User: An arginine sits on a loop of my target, a bacterial DUF4440 domain-containing protein, next to a helical stretch. I have a 63-residue minibinder aimed at this site.

Target: MSNDEQAIRTLIDTWMSASRRGDTAVVLDLMTDDVVFMTPGRPPFGKVAFAAMSAQMQNVQMEGTAEIEELQVAGDWAFVRNHLNITIRPPGEAAPVHYAGYTLTILRKDASGRWRLSRDANLVAPKV

Starting binder: GLSPEDAKKLAALAYNLITALFQYLTYYARNGPNGSPEEREKYERAYRKYEDEFFRFADEVEQ

The predicted pose of the binder on its target:
Amino acid sequence: MSNDEQAIRTLIDTWMSASRRGDTAVVLDLMTDDVVFMTPGRPPFGKVAFAAMSAQMQNVQMEGTAEIEELQVAGDWAFVRNHLNITIRPPGEAAPVHYAGYTLTILRKDASGRWRLSRDANLVAPKV
Amino acid sequence: GLSPEDAKKLAALAYNLITALFQYLTYYARNGPNGSPEEREKYERAYRKYEDEFFRFADEVEQ
């Protein structure tokens, strides 16, 4: 396993761990300033929208897994295909919500050698 | 970043959107095969309204 591959795997683990504890600042630091998120049925959105939505989920209990099914590094670019299984428990009496599906993530390495998520296509959908 | 006024408005819109999304998804999870189409449409309409408001404003402040 290359140092770049290991760094990307660590990034994904850190993202999942920070998301579970609602630590928006850590998650934001793992993405580029020009990040683009894509989900079905809505326009692409960036870091500002992500931060605002994430701040409203800090009291949400999140559990789940991210399984890397494909990881390819090409210089200062990489992509990852993940399969996610996520359970979210909103605050109060709301029932838990279960999600599963694939993501395709593009990452970039900056001049200091640090990897960050730059593009994310998210096909994760509610399980019924 | 954002001005304090824009940050407050974005946070309020995000609160409305996330609240409406979870209400819609919770309804779906509890009532899937047995849910009323009319009630499902009410939750979906509320979610779509707040989704449109949030992302429209987010786009404005990111430009």

How do the two meet?

Reply: The binder's first helix runs from target Ala52 and Gln56 toward Pro90 and Tyr99. Its second helix faces that arginine, Arg42, along with target Phe45 and Met53. All structures and binding changes here come from computation, not measurement. Each variant is compared with the incumbent, the best design so far.

User: What happens with binder Ala14 to Gln, Phe22 to Leu and Thr26 to Met together?

Reply: Predicted affinity is lower, and the variant cannot be placed reliably on the target. In the starting design, Ala14 rests against target Ala52, Phe22 against Met57, Ile88 and Pro90, and Thr26 against Ala94. Crowding or lost hydrophobic contact could be responsible, but no single replacement can be blamed.

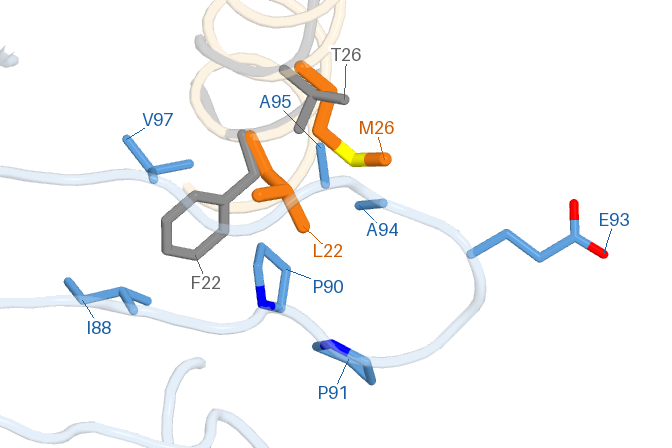
Phe22 to Leu and Thr26 to Met, overlaid on the earlier pose near target Ile88, Pro90 and Ala94, with old side chains gray, new ones orange and target residues blue. In every panel, a dashed line is a polar contact in that particular model; the text goes by what most predictions agree on, which may be fewer bonds.

User: And binder Leu2 to Ile?

Reply: Predicted affinity is essentially unchanged, so the starting design stays. Either side chain only grazes target Val48 from a binder loop. Elsewhere, binder Glu62 gains a hydrogen bond while Ile18 and Leu25 lose some packing, with no clear net effect.

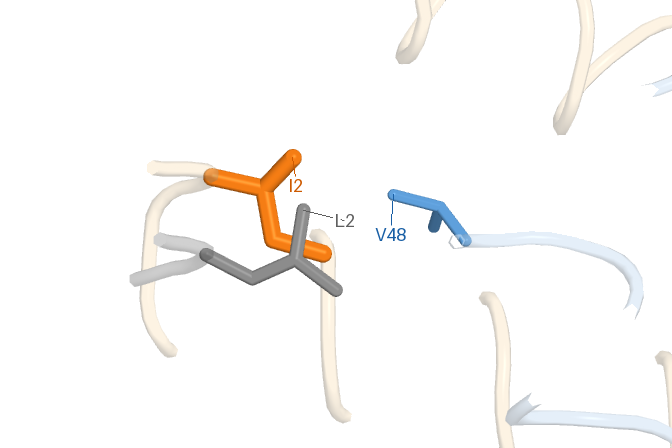
Leu2 to Ile beside target Val48.

User: What about Ala14 to Thr, Thr26 to Val and Phe55 to Leu?

Reply: The combination is computed to be unfavorable, and its binding geometry is uncertain. Besides altering the contacts with target Ala52 and Ala94, it removes the ring that lies against target Arg42, Phe45 and Met53. Leucine may fill that space poorly, though the replacements are not separated here.

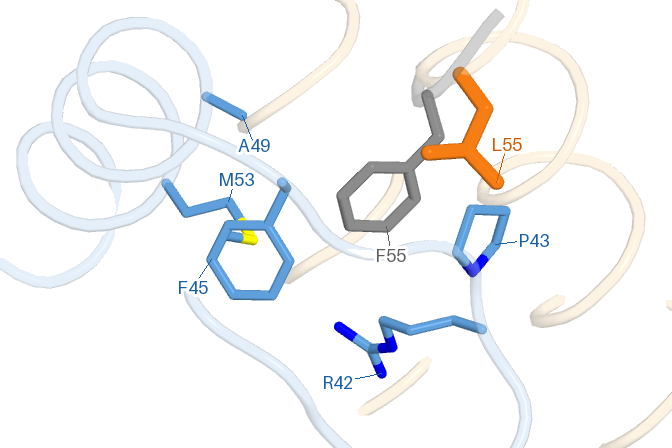
Phe55 to Leu, overlaid on the earlier pose near target Arg42, Phe45 and Met53.

User: How does binder Arg30 to Met fare?

Reply: It is computed to be about neutral and is not kept. Arg30 only brushes target Glu93, and methionine makes no lasting contact, so there seems little to lose in this design.

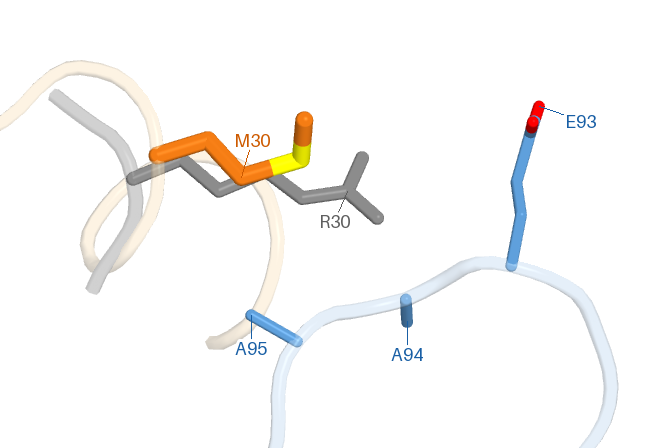
Arg30 to Met near target Glu93, Ala94 and Ala95.

User: What does binder Leu25 to His do?

Reply: It is predicted to strengthen binding, and this variant becomes the incumbent. Leucine lies against target Val97, Tyr99 and Pro126. Histidine keeps the Tyr99 and Pro126 contacts and adds a hydrogen bond to Tyr99. A flat ring with polar nitrogens plausibly suits a tyrosine, which offers both an aromatic surface and a hydroxyl.

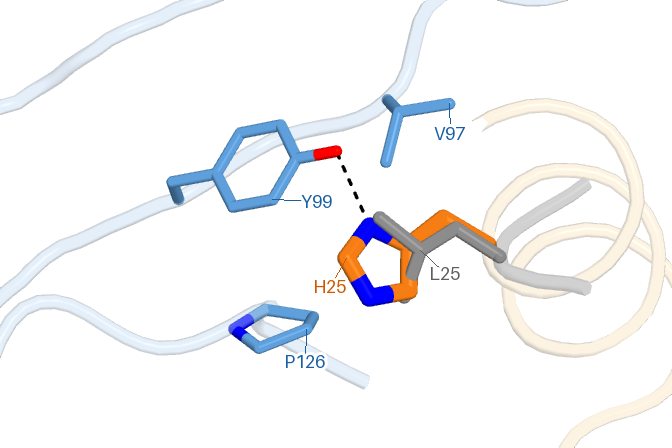
Leu25 to His among target Val97, Tyr99 and Pro126.

User: Suppose binder Glu51 goes to Gln, Phe55 to Trp and Glu62 to Asn.

Reply: Predicted affinity is much lower, with no trustworthy model of the complex. In the incumbent, Glu51 forms a salt bridge with target Arg42, Phe55 nestles beside that arginine, and Glu62 hydrogen-bonds to the backbone of target Gly46, Lys47 and Val48. Removing both negative charges while enlarging the ring could disrupt that whole side, but each replacement's share is unknown.

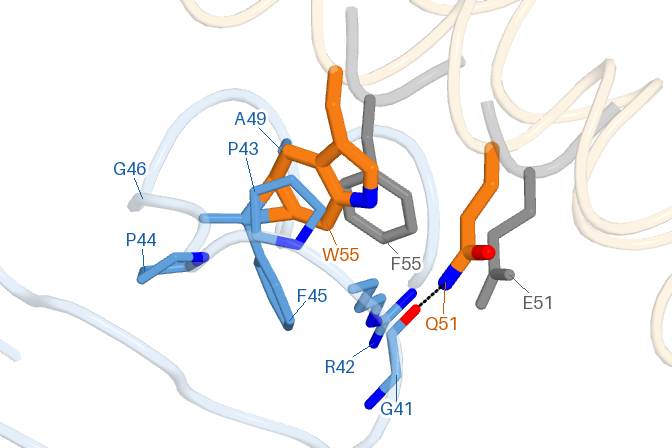
Phe55 to Trp and Glu51 to Gln near target Arg42, Phe45 and Gly46.

User: And binder Ala29 to Glu?

Reply: This is computed to be unfavorable and is dropped. Neither residue touches the target consistently, and binder Glu62 even gains a hydrogen bond to the backbone of target Ala49. The contacts do not explain the loss.

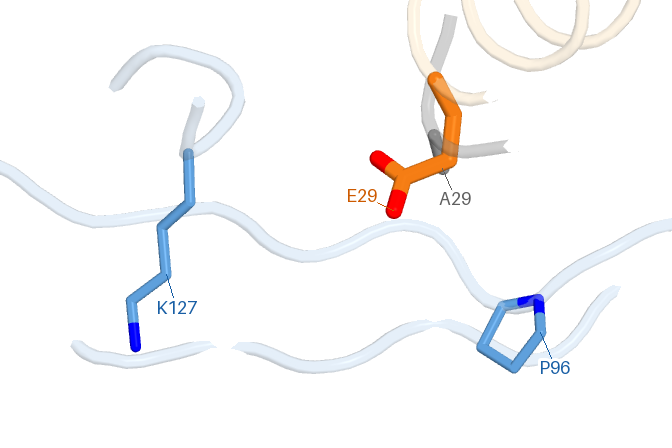
Ala29 to Glu near target Pro96 and Lys127.

User: What about binder Thr26 to Ser?

Reply: Predicted affinity is higher, so serine joins His25 in the incumbent. Threonine at this stage leans on target Glu93, whereas serine just skims Ala94 and Val97. Losing the methyl group may let the helix settle more comfortably beside this loop, though no new bond accounts for the gain.

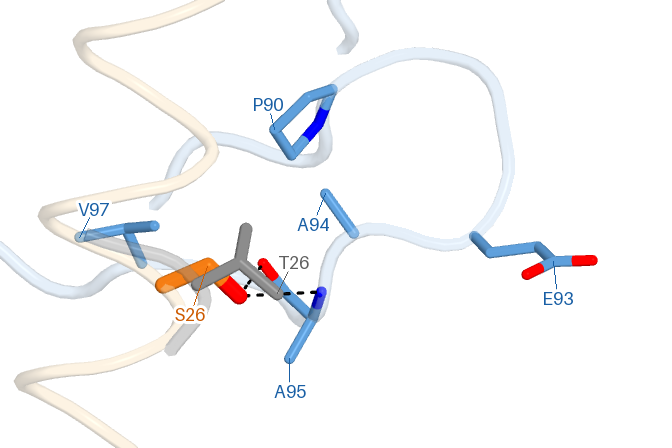
Thr26 to Ser beside target Glu93, Ala94 and Val97.

User: How about binder Glu51 to Asp?

Reply: The replacement is computed to be favorable and is carried forward. Aspartate gives up glutamate's packing against target Arg42 but retains the salt bridge. Elsewhere, binder Arg30 now forms a salt bridge with target Glu93. The shorter acid may hold the charge with less flexibility, or shift the binder enough to allow that distant pairing.

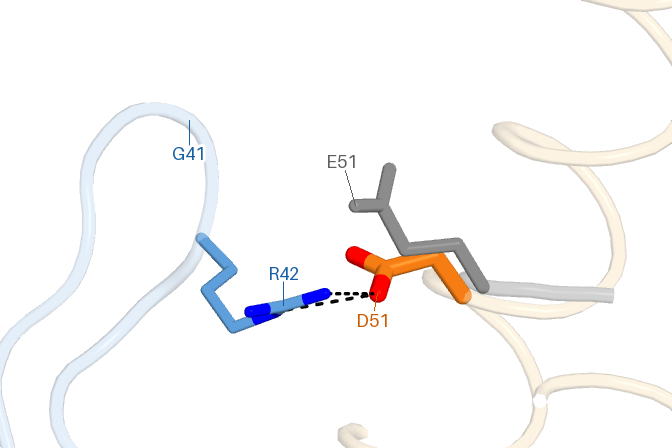
Glu51 to Asp beside target Gly41 and Arg42.

User: What happens with binder Leu2 to Ala?

Reply: It is predicted to weaken binding, so leucine stays. The light touch on target Val48 disappears. Since isoleucine keeps that touch and is tolerated, some hydrophobic bulk seems useful here, whether for the contact or for the binder's own fold.

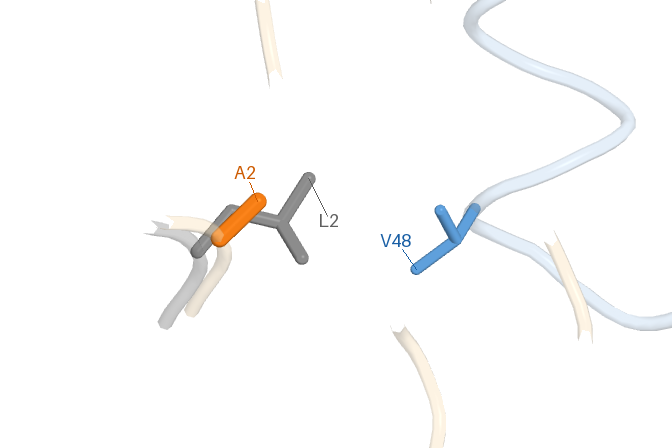
Leu2 to Ala beside target Val48.

User: And binder Phe55 to Val?

Reply: Predicted affinity is far lower, and no dependable binding arrangement emerges. In the incumbent, the ring spans target Arg42, Phe45, Ala49 and Met53. Valine is probably too short to cover that patch, and its branched side chain suits a helix less well. Here the loss traces to position 55 alone.

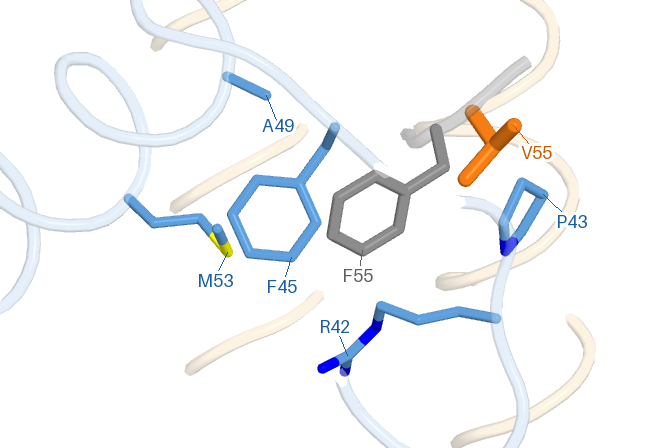
Phe55 to Val, overlaid on the earlier pose near target Arg42, Phe45, Ala49 and Met53.

User: What about binder Ala14 to Leu, Gly32 to Glu and Ala58 to Leu?

Reply: Together they are computed to be strongly unfavorable, leaving the binder's placement unresolved. Ala14 and Ala58 sit against target Ala52 and Ala49 respectively, while Gly32 grazes target Val128. Alanine facing alanine suggests a close approach that leucines would obstruct, although losing the loop glycine could also contribute.

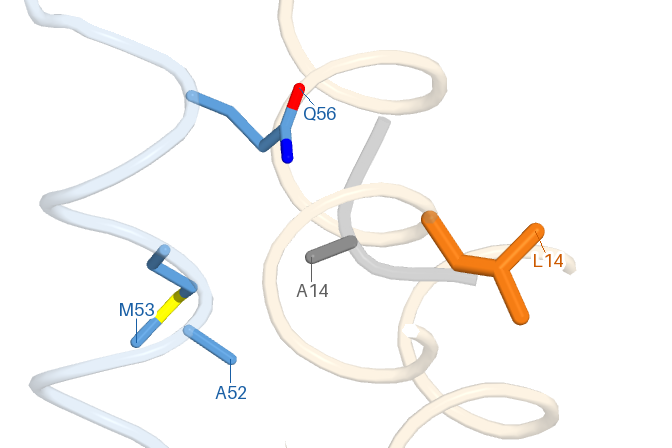
Ala14 to Leu, overlaid on the earlier pose near target Ala52, Met53 and Gln56.

User: What does Arg30 to Met do in the current incumbent?

Reply: This time it is predicted to weaken binding, and arginine stays. Arg30 now has a salt bridge with target Glu93, which methionine trades for a faint contact with Ala95. Binder Ser26 gains a hydrogen bond, but Phe22 loses touch with target Val60. The earlier neutral result came before the salt bridge formed, which probably explains the difference.

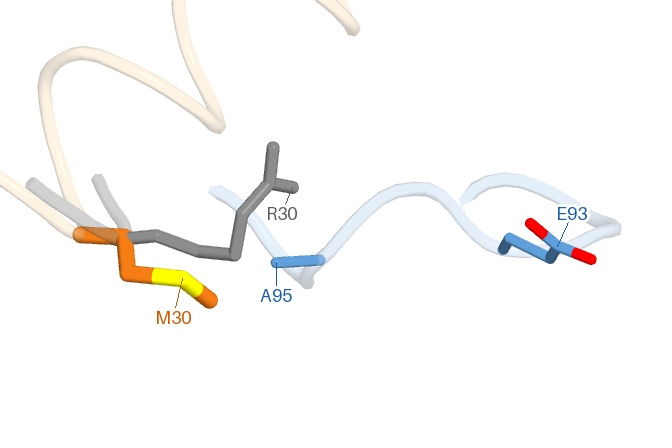
Arg30 to Met near target Glu93 and Ala95.

User: And binder Tyr15 to Lys?

Reply: Predicted affinity is higher, making this the incumbent. Both side chains lie against target Gln56. Lysine's flexible chain may fit that polar neighbor more easily than a ring, but the contacts show no clear cause.

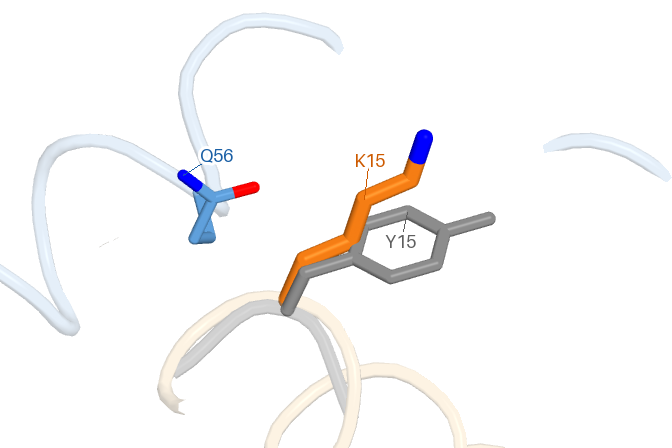
Tyr15 to Lys beside target Gln56.

User: How do binder Ala11 to Ser, Tyr28 to Leu and Tyr43 to Leu fare?

Reply: The set is computed to be favorable, and all three are kept. Where Ala11 only brushes target Gln56, serine hydrogen-bonds to it. Leu28 lightly meets target Val128, unlike the tyrosine before it, and position 43 stays off the target. Binder Ser26 also gains a hydrogen bond to the backbone of target Ala95. The new bonds may help, but no replacement is tested alone.

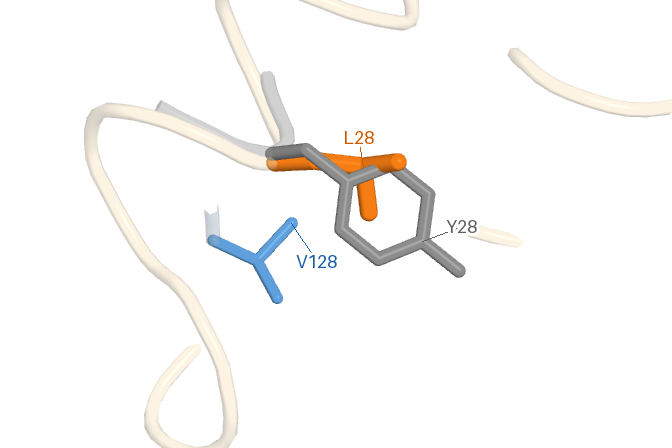
Tyr28 to Leu near target Val128.

User: What about binder Leu17 to Phe, Phe22 to Leu and Gln63 to Asn?

Reply: They are predicted to strengthen binding, giving a new incumbent. Phe17 rests firmly on target Met53, which leucine hardly reaches. Leu22 keeps target Pro90 but gives up Val60 and Ile88, and position 63 makes no regular contact either way. Elsewhere, binder Glu62 gains a bond to the backbone of target Gly46, and Phe55 loses target Ala49.

Aromatic rings pair well with methionine, so Phe17 may offset the smaller residue at 22, though credit belongs to the group. Leu22 also appears in the first variant, so it is evidently tolerable in some settings.

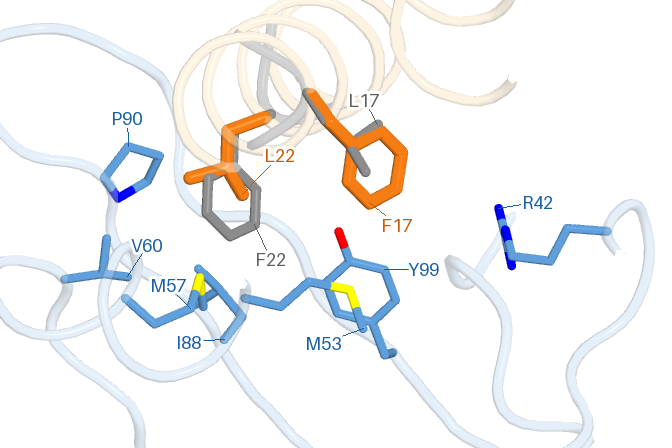
Phe22 to Leu and Leu17 to Phe near target Met53, Val60, Ile88 and Pro90.

User: Which design comes out best overall?

Reply: That last variant does, with far higher predicted affinity than the start and a confidently modelled interface. It carries Ser11, Lys15, Phe17, Leu22, His25, Ser26, Leu28, Leu43, Asp51 and Asn63.

Final binder: GLSPEDAKKLSALAKNFITALLQYHSYLARNGPNGSPEEREKLERAYRKYDDEFFRFADEVEN

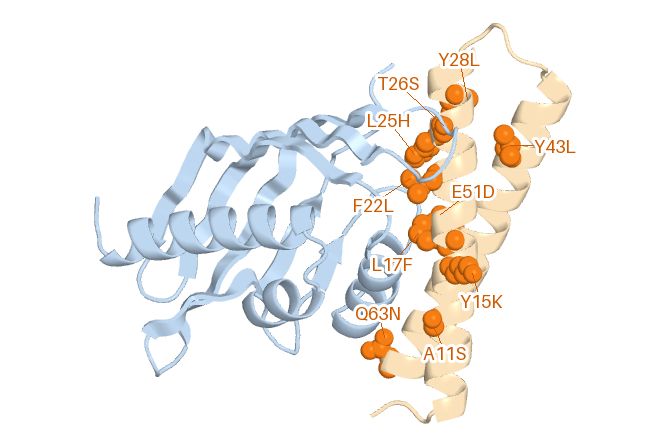
The whole final complex, with the target pale blue, the binder pale orange and side chains that differ from the start as orange spheres.

User: So what does this target want from a binder?

Reply: The predictions favor a hydrophobic center with polar anchors around it. Binder Phe17, Ile18, Phe54 and Phe55 surround target Met53, and Phe55 has the most direct support. Small alanines at binder positions 14 and 58 sit against the target helix. Target Arg42 takes a short acid at binder position 51 and a hydrogen bond from binder Tyr47, while binder Glu62 engages the target backbone from Gly46 to Val48.

At the other end, the predictions favor binder His25 against target Tyr99, a small Ser26 by the Ala95 loop, and Arg30 within reach of target Glu93, whose backbone it bonds in the final model. Binder Leu22 covers target Pro90, and Lys15 is preferred to tyrosine beside target Gln56.

They argue against shrinking binder Phe55 or Leu2, putting glutamate at 29, or removing Arg30 once it engages the target. Enlarging the alanines at 14 and 58, or neutralizing the acids at 51 and 62, also looks risky, though that evidence comes only from combined replacements.